Client: How does a binder grip a site where hydrophobic side chains lie among exposed backbone groups and positive charges? The target is bacterial pyridoxamine 5-phosphate oxidase, and the binder is a helical miniprotein.

Target sequence: MDRNELIAIFNKRPRIGTLSTANAKGEVNVAVFGSPQMVDENTVVMGIGRNRTMLNLKENPKAVFIVMEPGKTLLDWKGARVYLEVLDMEEAGGFFDTIKEAIGKAAGPQAAAMIRAAIRFRISEVRPLVDPMA

Starting binder: HELTPEERQEREDKNNQRVYAKASEAVEAAAEKAKNGEITQEELEEIILETELKLLKAGGPNGLFLLEFLNSLADEVLEEIYGQ

Predicted starting complex, target first:
């Protein structure tokens, strides 16, 4: 998948997105997230509340984001499996304030109030949504 | 008269703000009742689930996006009251 095509799908609203994480012991978690956005070909940013996903990412910087857009048949579904590694997690400062402000515009001040960190990820690998070797 | 992409986004943002505010207020009101012993943990969890389902319905295509924030609120409320 071309990276410009990936950005278009990844940043589309609406789209289905889940983030998979694990703690230091390898115990997995998956949750739905709407806020992740690609800001360039290699970087994903998001805001996050205090939850299991945030705690996992403090212990283990690796994650996978699945982005999906349903189609008529399985072959018509668009999306990708996007492998991520945390570059930066800020609980205050300019990057954090920027992410909170974006969420405040999109979903209001009560939603922005739930944000406890802003995360910057490097994209380490992109794999097809539908892959027999998954 | 068709809306521009910018005008469409502004309307979606405003609707999203309205939908989330209503849901968060419902959860916070229920949390206050639980803190005061007026409802049980099970009853609070039922109200949270009910509110999540209403938010998904009212949010339409943006329901999953809004749910992210309501889940964060629910997690914080349950941790604060019950230590989960």

Consultant: It has to cover nonpolar surface without leaving buried polar groups short of partners. Here the binder's first and third helices face a target helix and its neighboring strands and loops. All structures and outcomes are model predictions, untested by experiment. Each candidate is compared with the reference, the best design so far.

Client: What does P61A do, in the binder's loop before the third helix?

Consultant: It scores level with the reference, so we keep the starting design. Alanine rests against target Pro14 just as proline does, suggesting that this contact needs no ring.

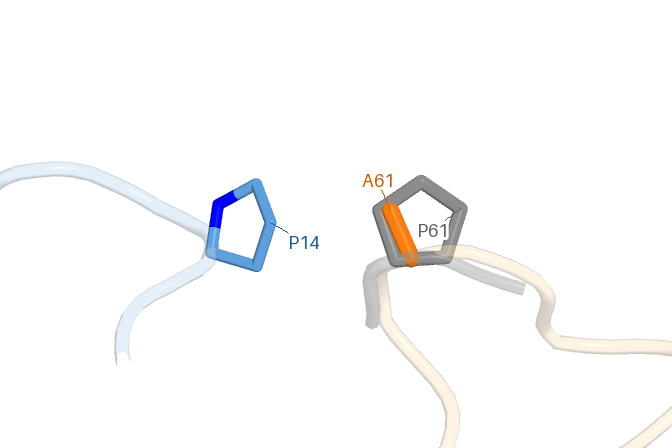
P61A beside target Pro14, with the old side chain gray, the new one orange and the target blue. In every panel, a dashed line is a polar contact in that particular model; the text goes by what most predictions agree on, which may be fewer bonds.

Client: And E68W, in the third helix?

Consultant: The predicted effect is strongly negative. Binder Glu68 hydrogen-bonds to the backbone of target Gly34 and Ser35, and to the Ser35 side chain. Tryptophan reaches target Ile48, Gly49 and Ile115 but gives up those bonds, and binder Asp13 loses its salt bridge to target Lys105. Extra packing apparently cannot repay the polar losses.

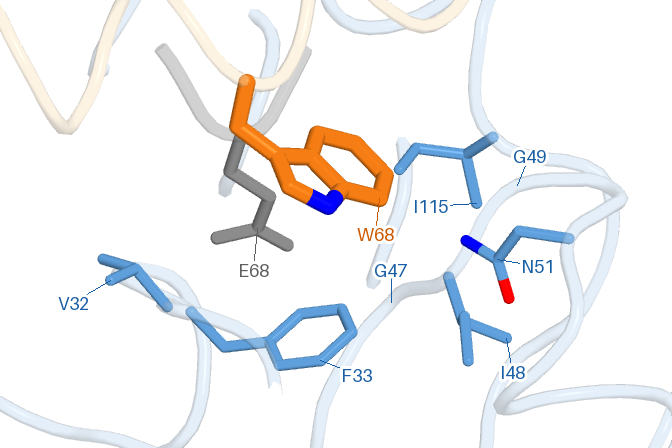
E68W with target Phe33, Ile48, Gly49 and Ile115.

Client: What about D75N with E79R, farther along that helix?

Consultant: The score is essentially unchanged. Both original residues only graze target Arg50. Asn75 bonds to its backbone, while Arg79 lies against it, bringing like charges together, and binder Glu76 loses contact with target Met114. Gains and losses may cancel.

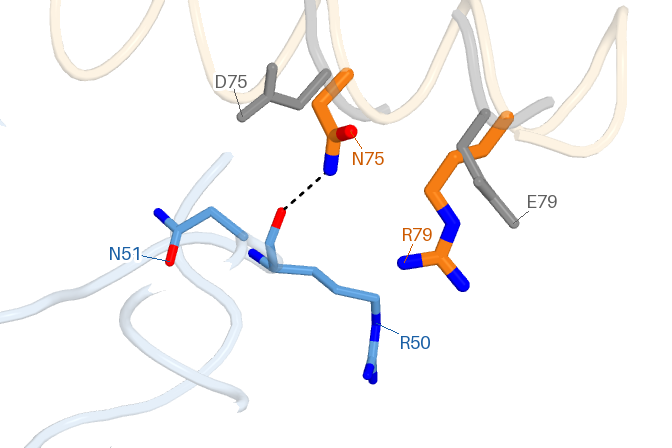
D75N and E79R near target Arg50 and Asn51.

Client: Suppose we combine S24I in the first helix with F69M in the third.

Consultant: That candidate scores far below the reference, and no reliable binding arrangement emerges. Binder Ser24 hardly reaches target Gln110, whereas Phe69 nestles among target Ile103, Ala107, Ala111 and Ile115. Losing the ring is the likelier cause, though the replacements are not separated.

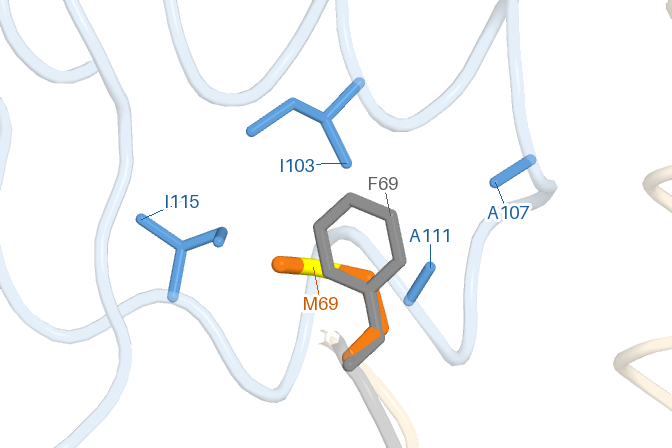
F69M with target Ile103, Ala107, Ala111 and Ile115.

Client: How do N16W, in the first helix, and P61I fare?

Consultant: They are much inferior by the score. Like the asparagine, Trp16 only skims target Ala106 and Ala107, now brushing Arg13 too, and Ile61 still meets target Pro14. Binder Asn62 gains contact with Pro14, but Asp13 loses its salt bridge and Phe65 leaves target Ala107. The added bulk may unsettle neighboring contacts.

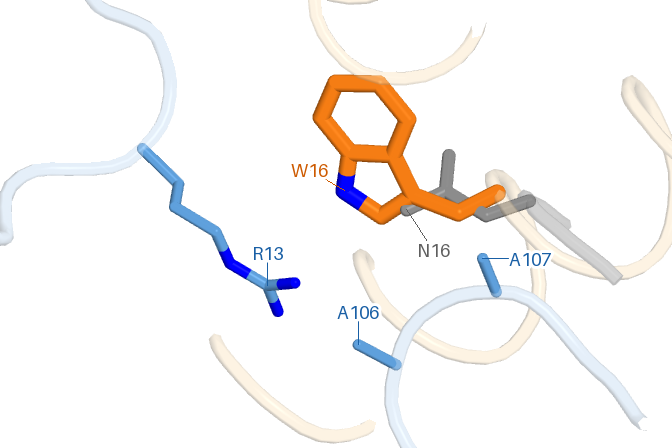
N16W near target Arg13, Ala106 and Ala107.

Client: What follows from Q17A, in the first helix, with E68V?

Consultant: A large negative effect is predicted. Binder Gln17 bonds to the backbone of target Lys105 and lies against Ala107 and Gly108, which alanine scarcely reaches. Val68 only grazes target Val32. Neither new side chain can hydrogen-bond, so two polar anchors vanish together, with unknown shares in the cost.

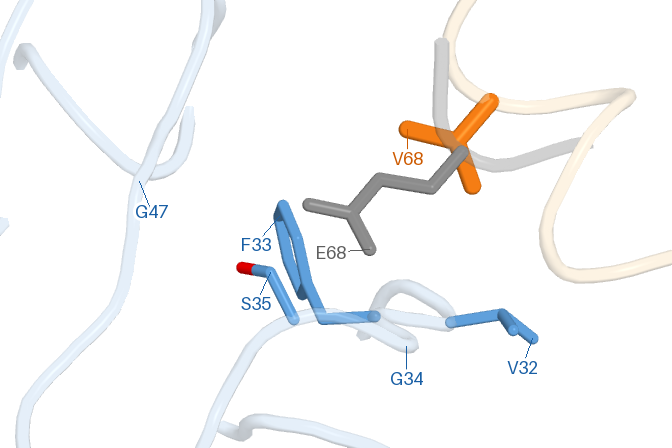
E68V with target Val32, Phe33, Gly34 and Ser35.

Client: And F69M paired with E25Y, in the first helix?

Consultant: This scores below the reference. Binder Glu25 is marginal beside target Gln110, and tyrosine finds no lasting contact. Met69 keeps target Ala111 and Ile115 but loses Ile103 and Ala107. A flexible chain probably fills this hollow less completely than a flat ring.

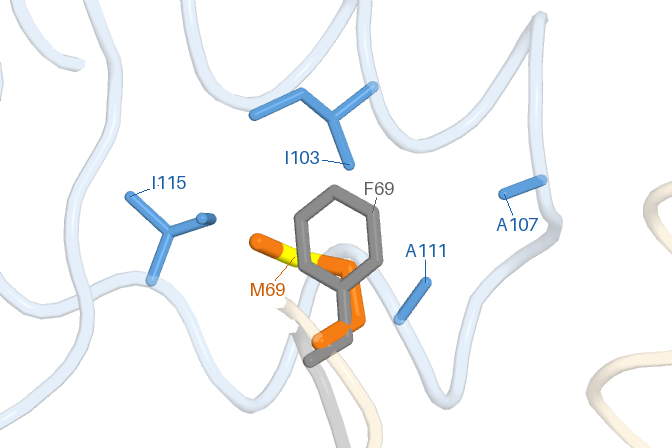
F69M among target Ile103, Ala107, Ala111 and Ile115.

Client: What happens with A21S, also in the first helix, and F69E?

Consultant: The pair is far inferior by the score, and the model cannot place the binder with confidence. Binder Ala21 is peripheral, just reaching target Gln110. Glu69 would put a charge into a nonpolar hollow, a plausible cause, although serine's part is not isolated.

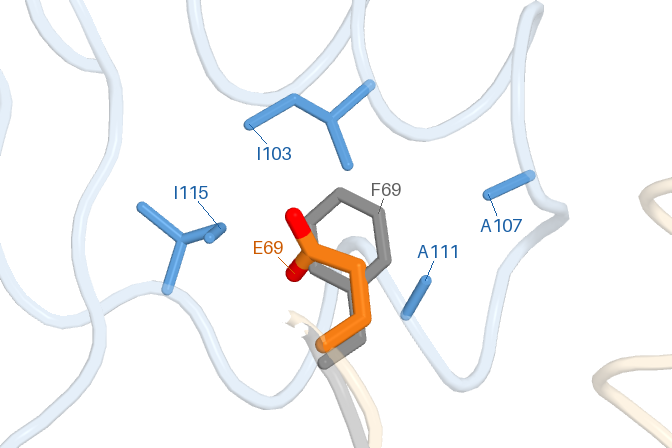
F69E with target Ile103, Ala107, Ala111 and Ile115.

Client: How about E68F with D75E?

Consultant: The candidate scores well below the reference. Phe68 contacts target Phe33, Ile48 and Ile115 but cannot make the glutamate's hydrogen bonds, while Glu75 only brushes target Arg50 and Asn51. This echoes the tryptophan result and suggests that position 68 needs its polar partners.

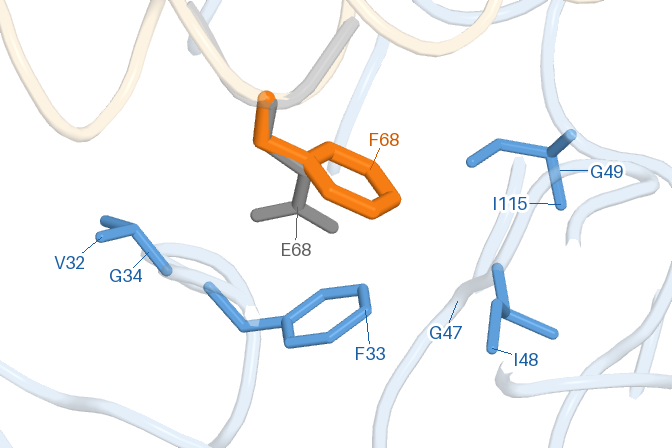
E68F with target Phe33, Gly34, Ile48 and Ile115.

Client: What does E10D do, early in the first helix?

Consultant: The predicted effect is neutral. Neither residue holds a steady contact with the target, so shortening the side chain while keeping its charge has little to disturb.

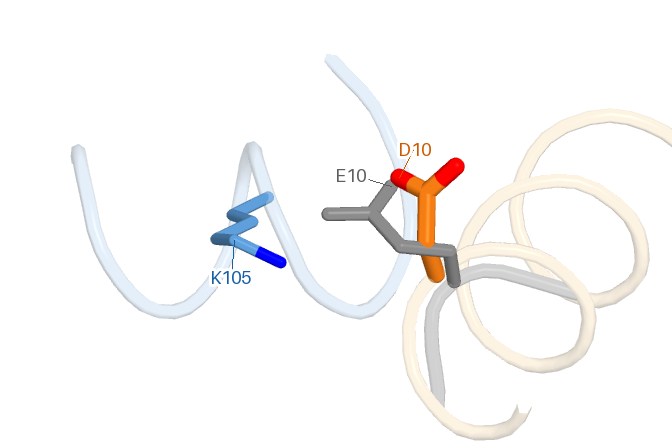
E10D and target Lys105.

Client: And F69L alone?

Consultant: Its predicted effect is sharply negative. Leucine retains target Ile103 and Ala111 but loses Ala107 and Ile115, and the binder's Asp13 salt bridge goes too. This isolates position 69: hydrophobicity alone seems insufficient without the ring's breadth.

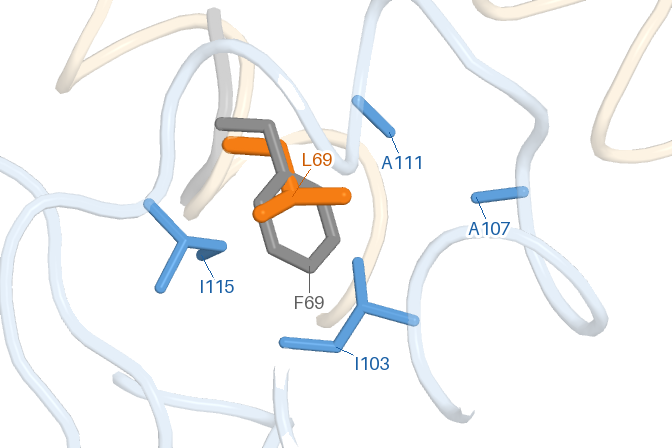
F69L with target Ile103, Ala107, Ala111 and Ile115.

Client: What about L66E with D75E, both in the third helix?

Consultant: It scores far below the reference, with no dependable model of the complex. Binder Leu66 only grazes target Ala107, and Asp75 only grazes target Arg50, so those contacts explain little. A charge at 66 might disrupt the binder's own packing, but that is conjecture.

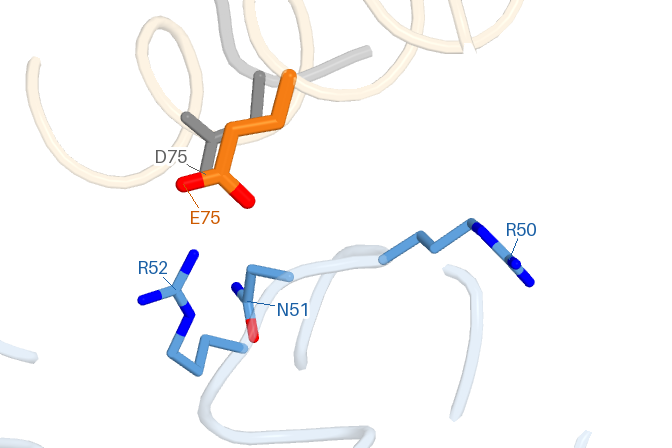
D75E near target Arg50, Asn51 and Arg52.

Client: How does D13N fare, in the first helix?

Consultant: It is superior by the score and becomes the reference. Asparagine stays against target Lys105 and Ala106, trading the salt bridge for a hydrogen bond to the Lys105 backbone. Binder Phe65 also gains contact with target Arg13. An amide can donate to a backbone carbonyl, which a carboxylate cannot, and that may outweigh an exposed charge pair.

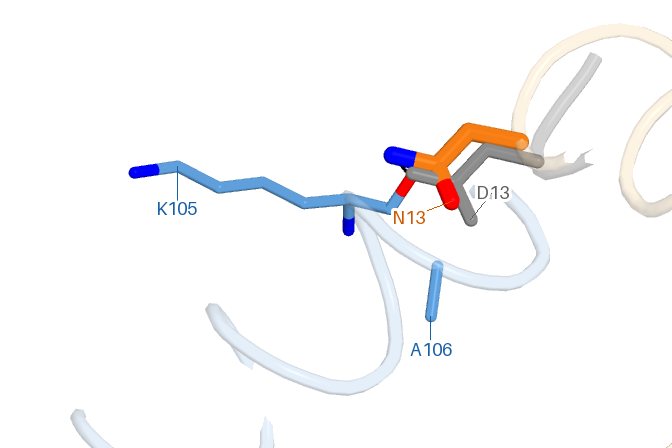
D13N with target Lys105 and Ala106.

Client: On that background, what do Y20L in the first helix and E76M in the third do?

Consultant: Their predicted effect is negative. Leu20 keeps tyrosine's contacts with target Gln110 and Ala111 and adds Ala107, while binder Ser24 and Phe69 also gain contacts. Met76 still meets target Met114 but forfeits the salt bridge to Arg116. Either that loss or the missing tyrosine ring could be responsible.

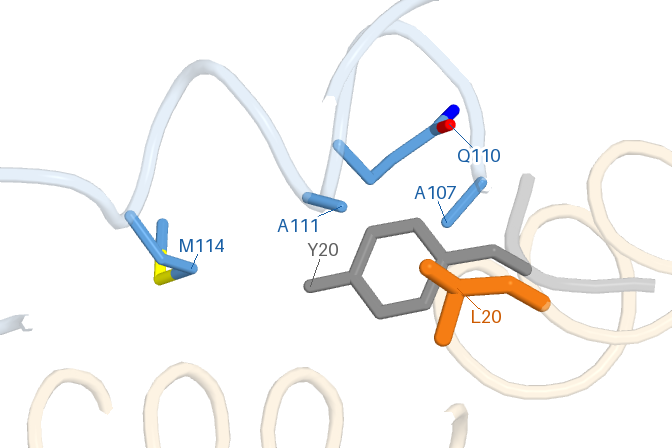
Y20L with target Ala107, Gln110, Ala111 and Met114.

Client: And N16F with Y20W?

Consultant: That candidate is markedly inferior by the score, and its placement is uncertain. In the reference, binder Asn16 bonds to the backbone of target Ala106, and Tyr20 rests on target Gln110 and Ala111. Phenylalanine cannot make that bond, and two larger side chains may crowd the target helix.

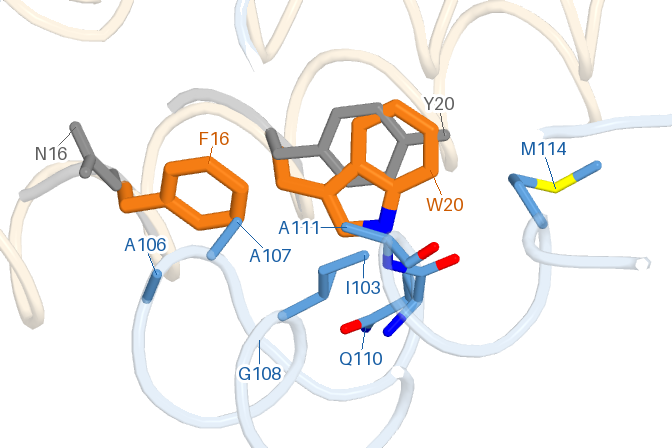
N16F and Y20W laid onto the reference pose, near target Ala106, Ala107, Gln110 and Ala111.

Client: What comes of V19L in the first helix with S72F in the third?

Consultant: The pair scores above the reference, and both replacements carry forward. Position 19 has no steady target contact either way. Ser72 meets only target Met114, whereas phenylalanine also spans Phe33, Ile48, Gly49 and Ile115, making it the likelier contributor. Aromatics at 68 reach much the same patch, but from 72 the ring leaves Glu68 in place. Binder Asn62 gains a hydrogen bond to target Arg13, and Glu68 and Phe69 add packing, though Asn16 loses its backbone bond.

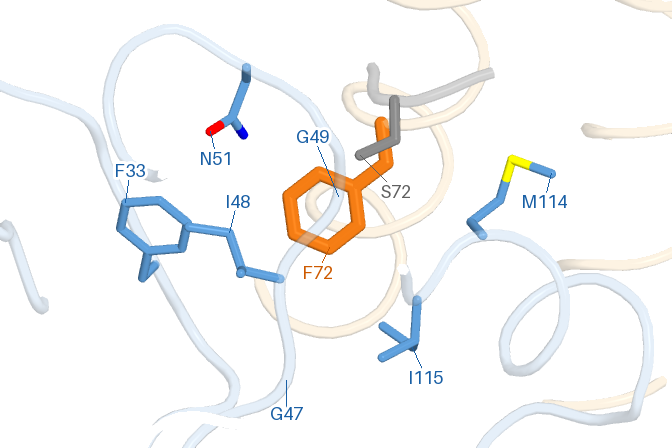
S72F with target Phe33, Ile48, Gly49, Met114 and Ile115.

Client: What does P61A do in this setting?

Consultant: It again scores about even with the reference, so proline stays. Both residues touch target Pro14, and the ring still appears dispensable.

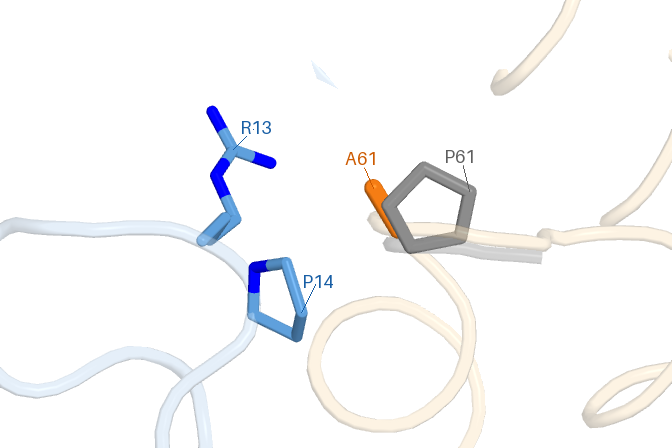
P61A near target Arg13 and Pro14.

Client: How about Q17S with F72V?

Consultant: This is inferior by the score. Ser17 is too short to keep glutamine's bond to the target Lys105 backbone, although binder Asn13 bonds there in this candidate. Val72 holds only target Gly49 and Met114, and the added packing by binder Glu68 and Phe69 disappears. Both replacements sacrifice reach, so either could matter.

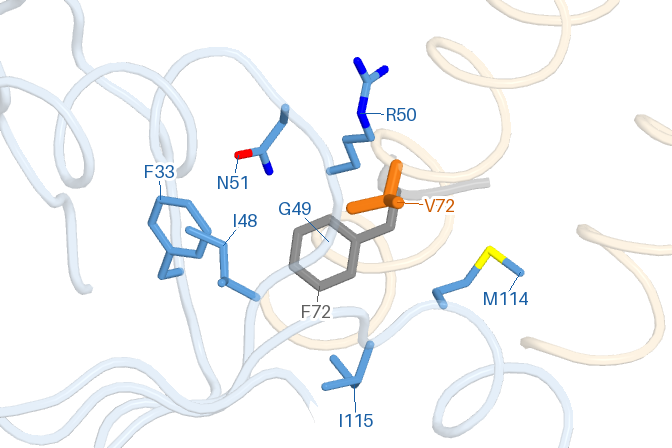
F72V with target Phe33, Ile48, Gly49, Met114 and Ile115.

Client: And L53Q, in the second helix, with F72Y?

Consultant: The predicted effect is positive, and this becomes the reference. Position 53 makes no lasting target contact before or after. Tyr72 preserves the phenylalanine's packing and adds a hydrogen bond to the backbone of target Gly47, while binder Phe65 picks up target Gly34. The hydroxyl is the natural explanation, though Gln53 may contribute.

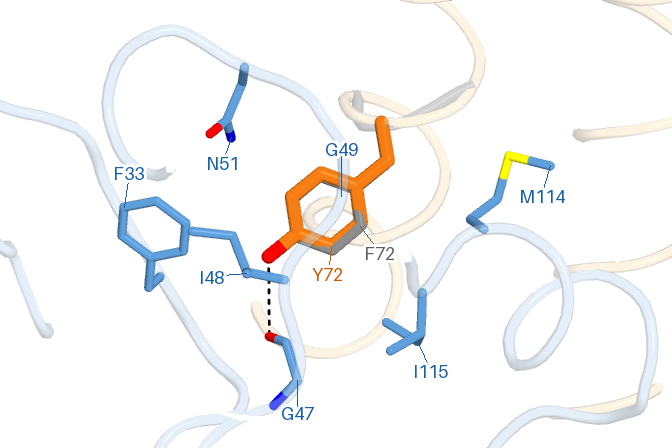
F72Y with target Phe33, Gly47, Ile48, Gly49, Met114 and Ile115.

Client: Which design comes out best overall?

Consultant: That one, carrying D13N, V19L, L53Q and S72Y relative to the start. It scores far above the starting binder, and its interface is predicted with confidence.

Final binder: HELTPEERQERENKNNQRLYAKASEAVEAAAEKAKNGEITQEELEEIILETEQKLLKAGGPNGLFLLEFLNYLADEVLEEIYGQ

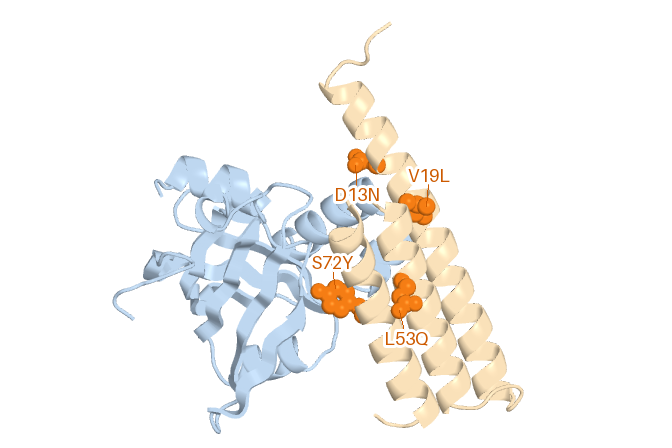
The final complex, with the target pale blue, the binder pale orange and side chains that differ from the start as orange spheres.

Client: So what does this target want from a binder?

Consultant: The predictions favor aromatic packing beside polar groups that reach the target's backbone. On the binder's third helix, that means phenylalanine at 69 for the hollow around target Ile103 and Ile115, tyrosine at 72 to cover target Phe33 and Ile48 and bond to Gly47, and glutamate at 68 for target Gly34 and Ser35. Binder Phe65, Leu64 and Leu73 extend the packing, though their roles are not probed, while Asn62 and Glu76 engage target Arg13 and Arg116.

On the first helix, the predictions favor asparagine over aspartate at 13, even though its backbone bond is absent from the final model. With less certainty, they support keeping Gln17 and Tyr20 against the target helix. Position 10 tolerates aspartate, and 61 tolerates alanine.

They argue against nonpolar residues at 68 and smaller or charged ones at 69. Paired replacements also caution against bulky rings at 16, a charge at 66 and short side chains at 17 or 72. Added packing looks most useful where it leaves the hydrogen bonds of Glu68 intact.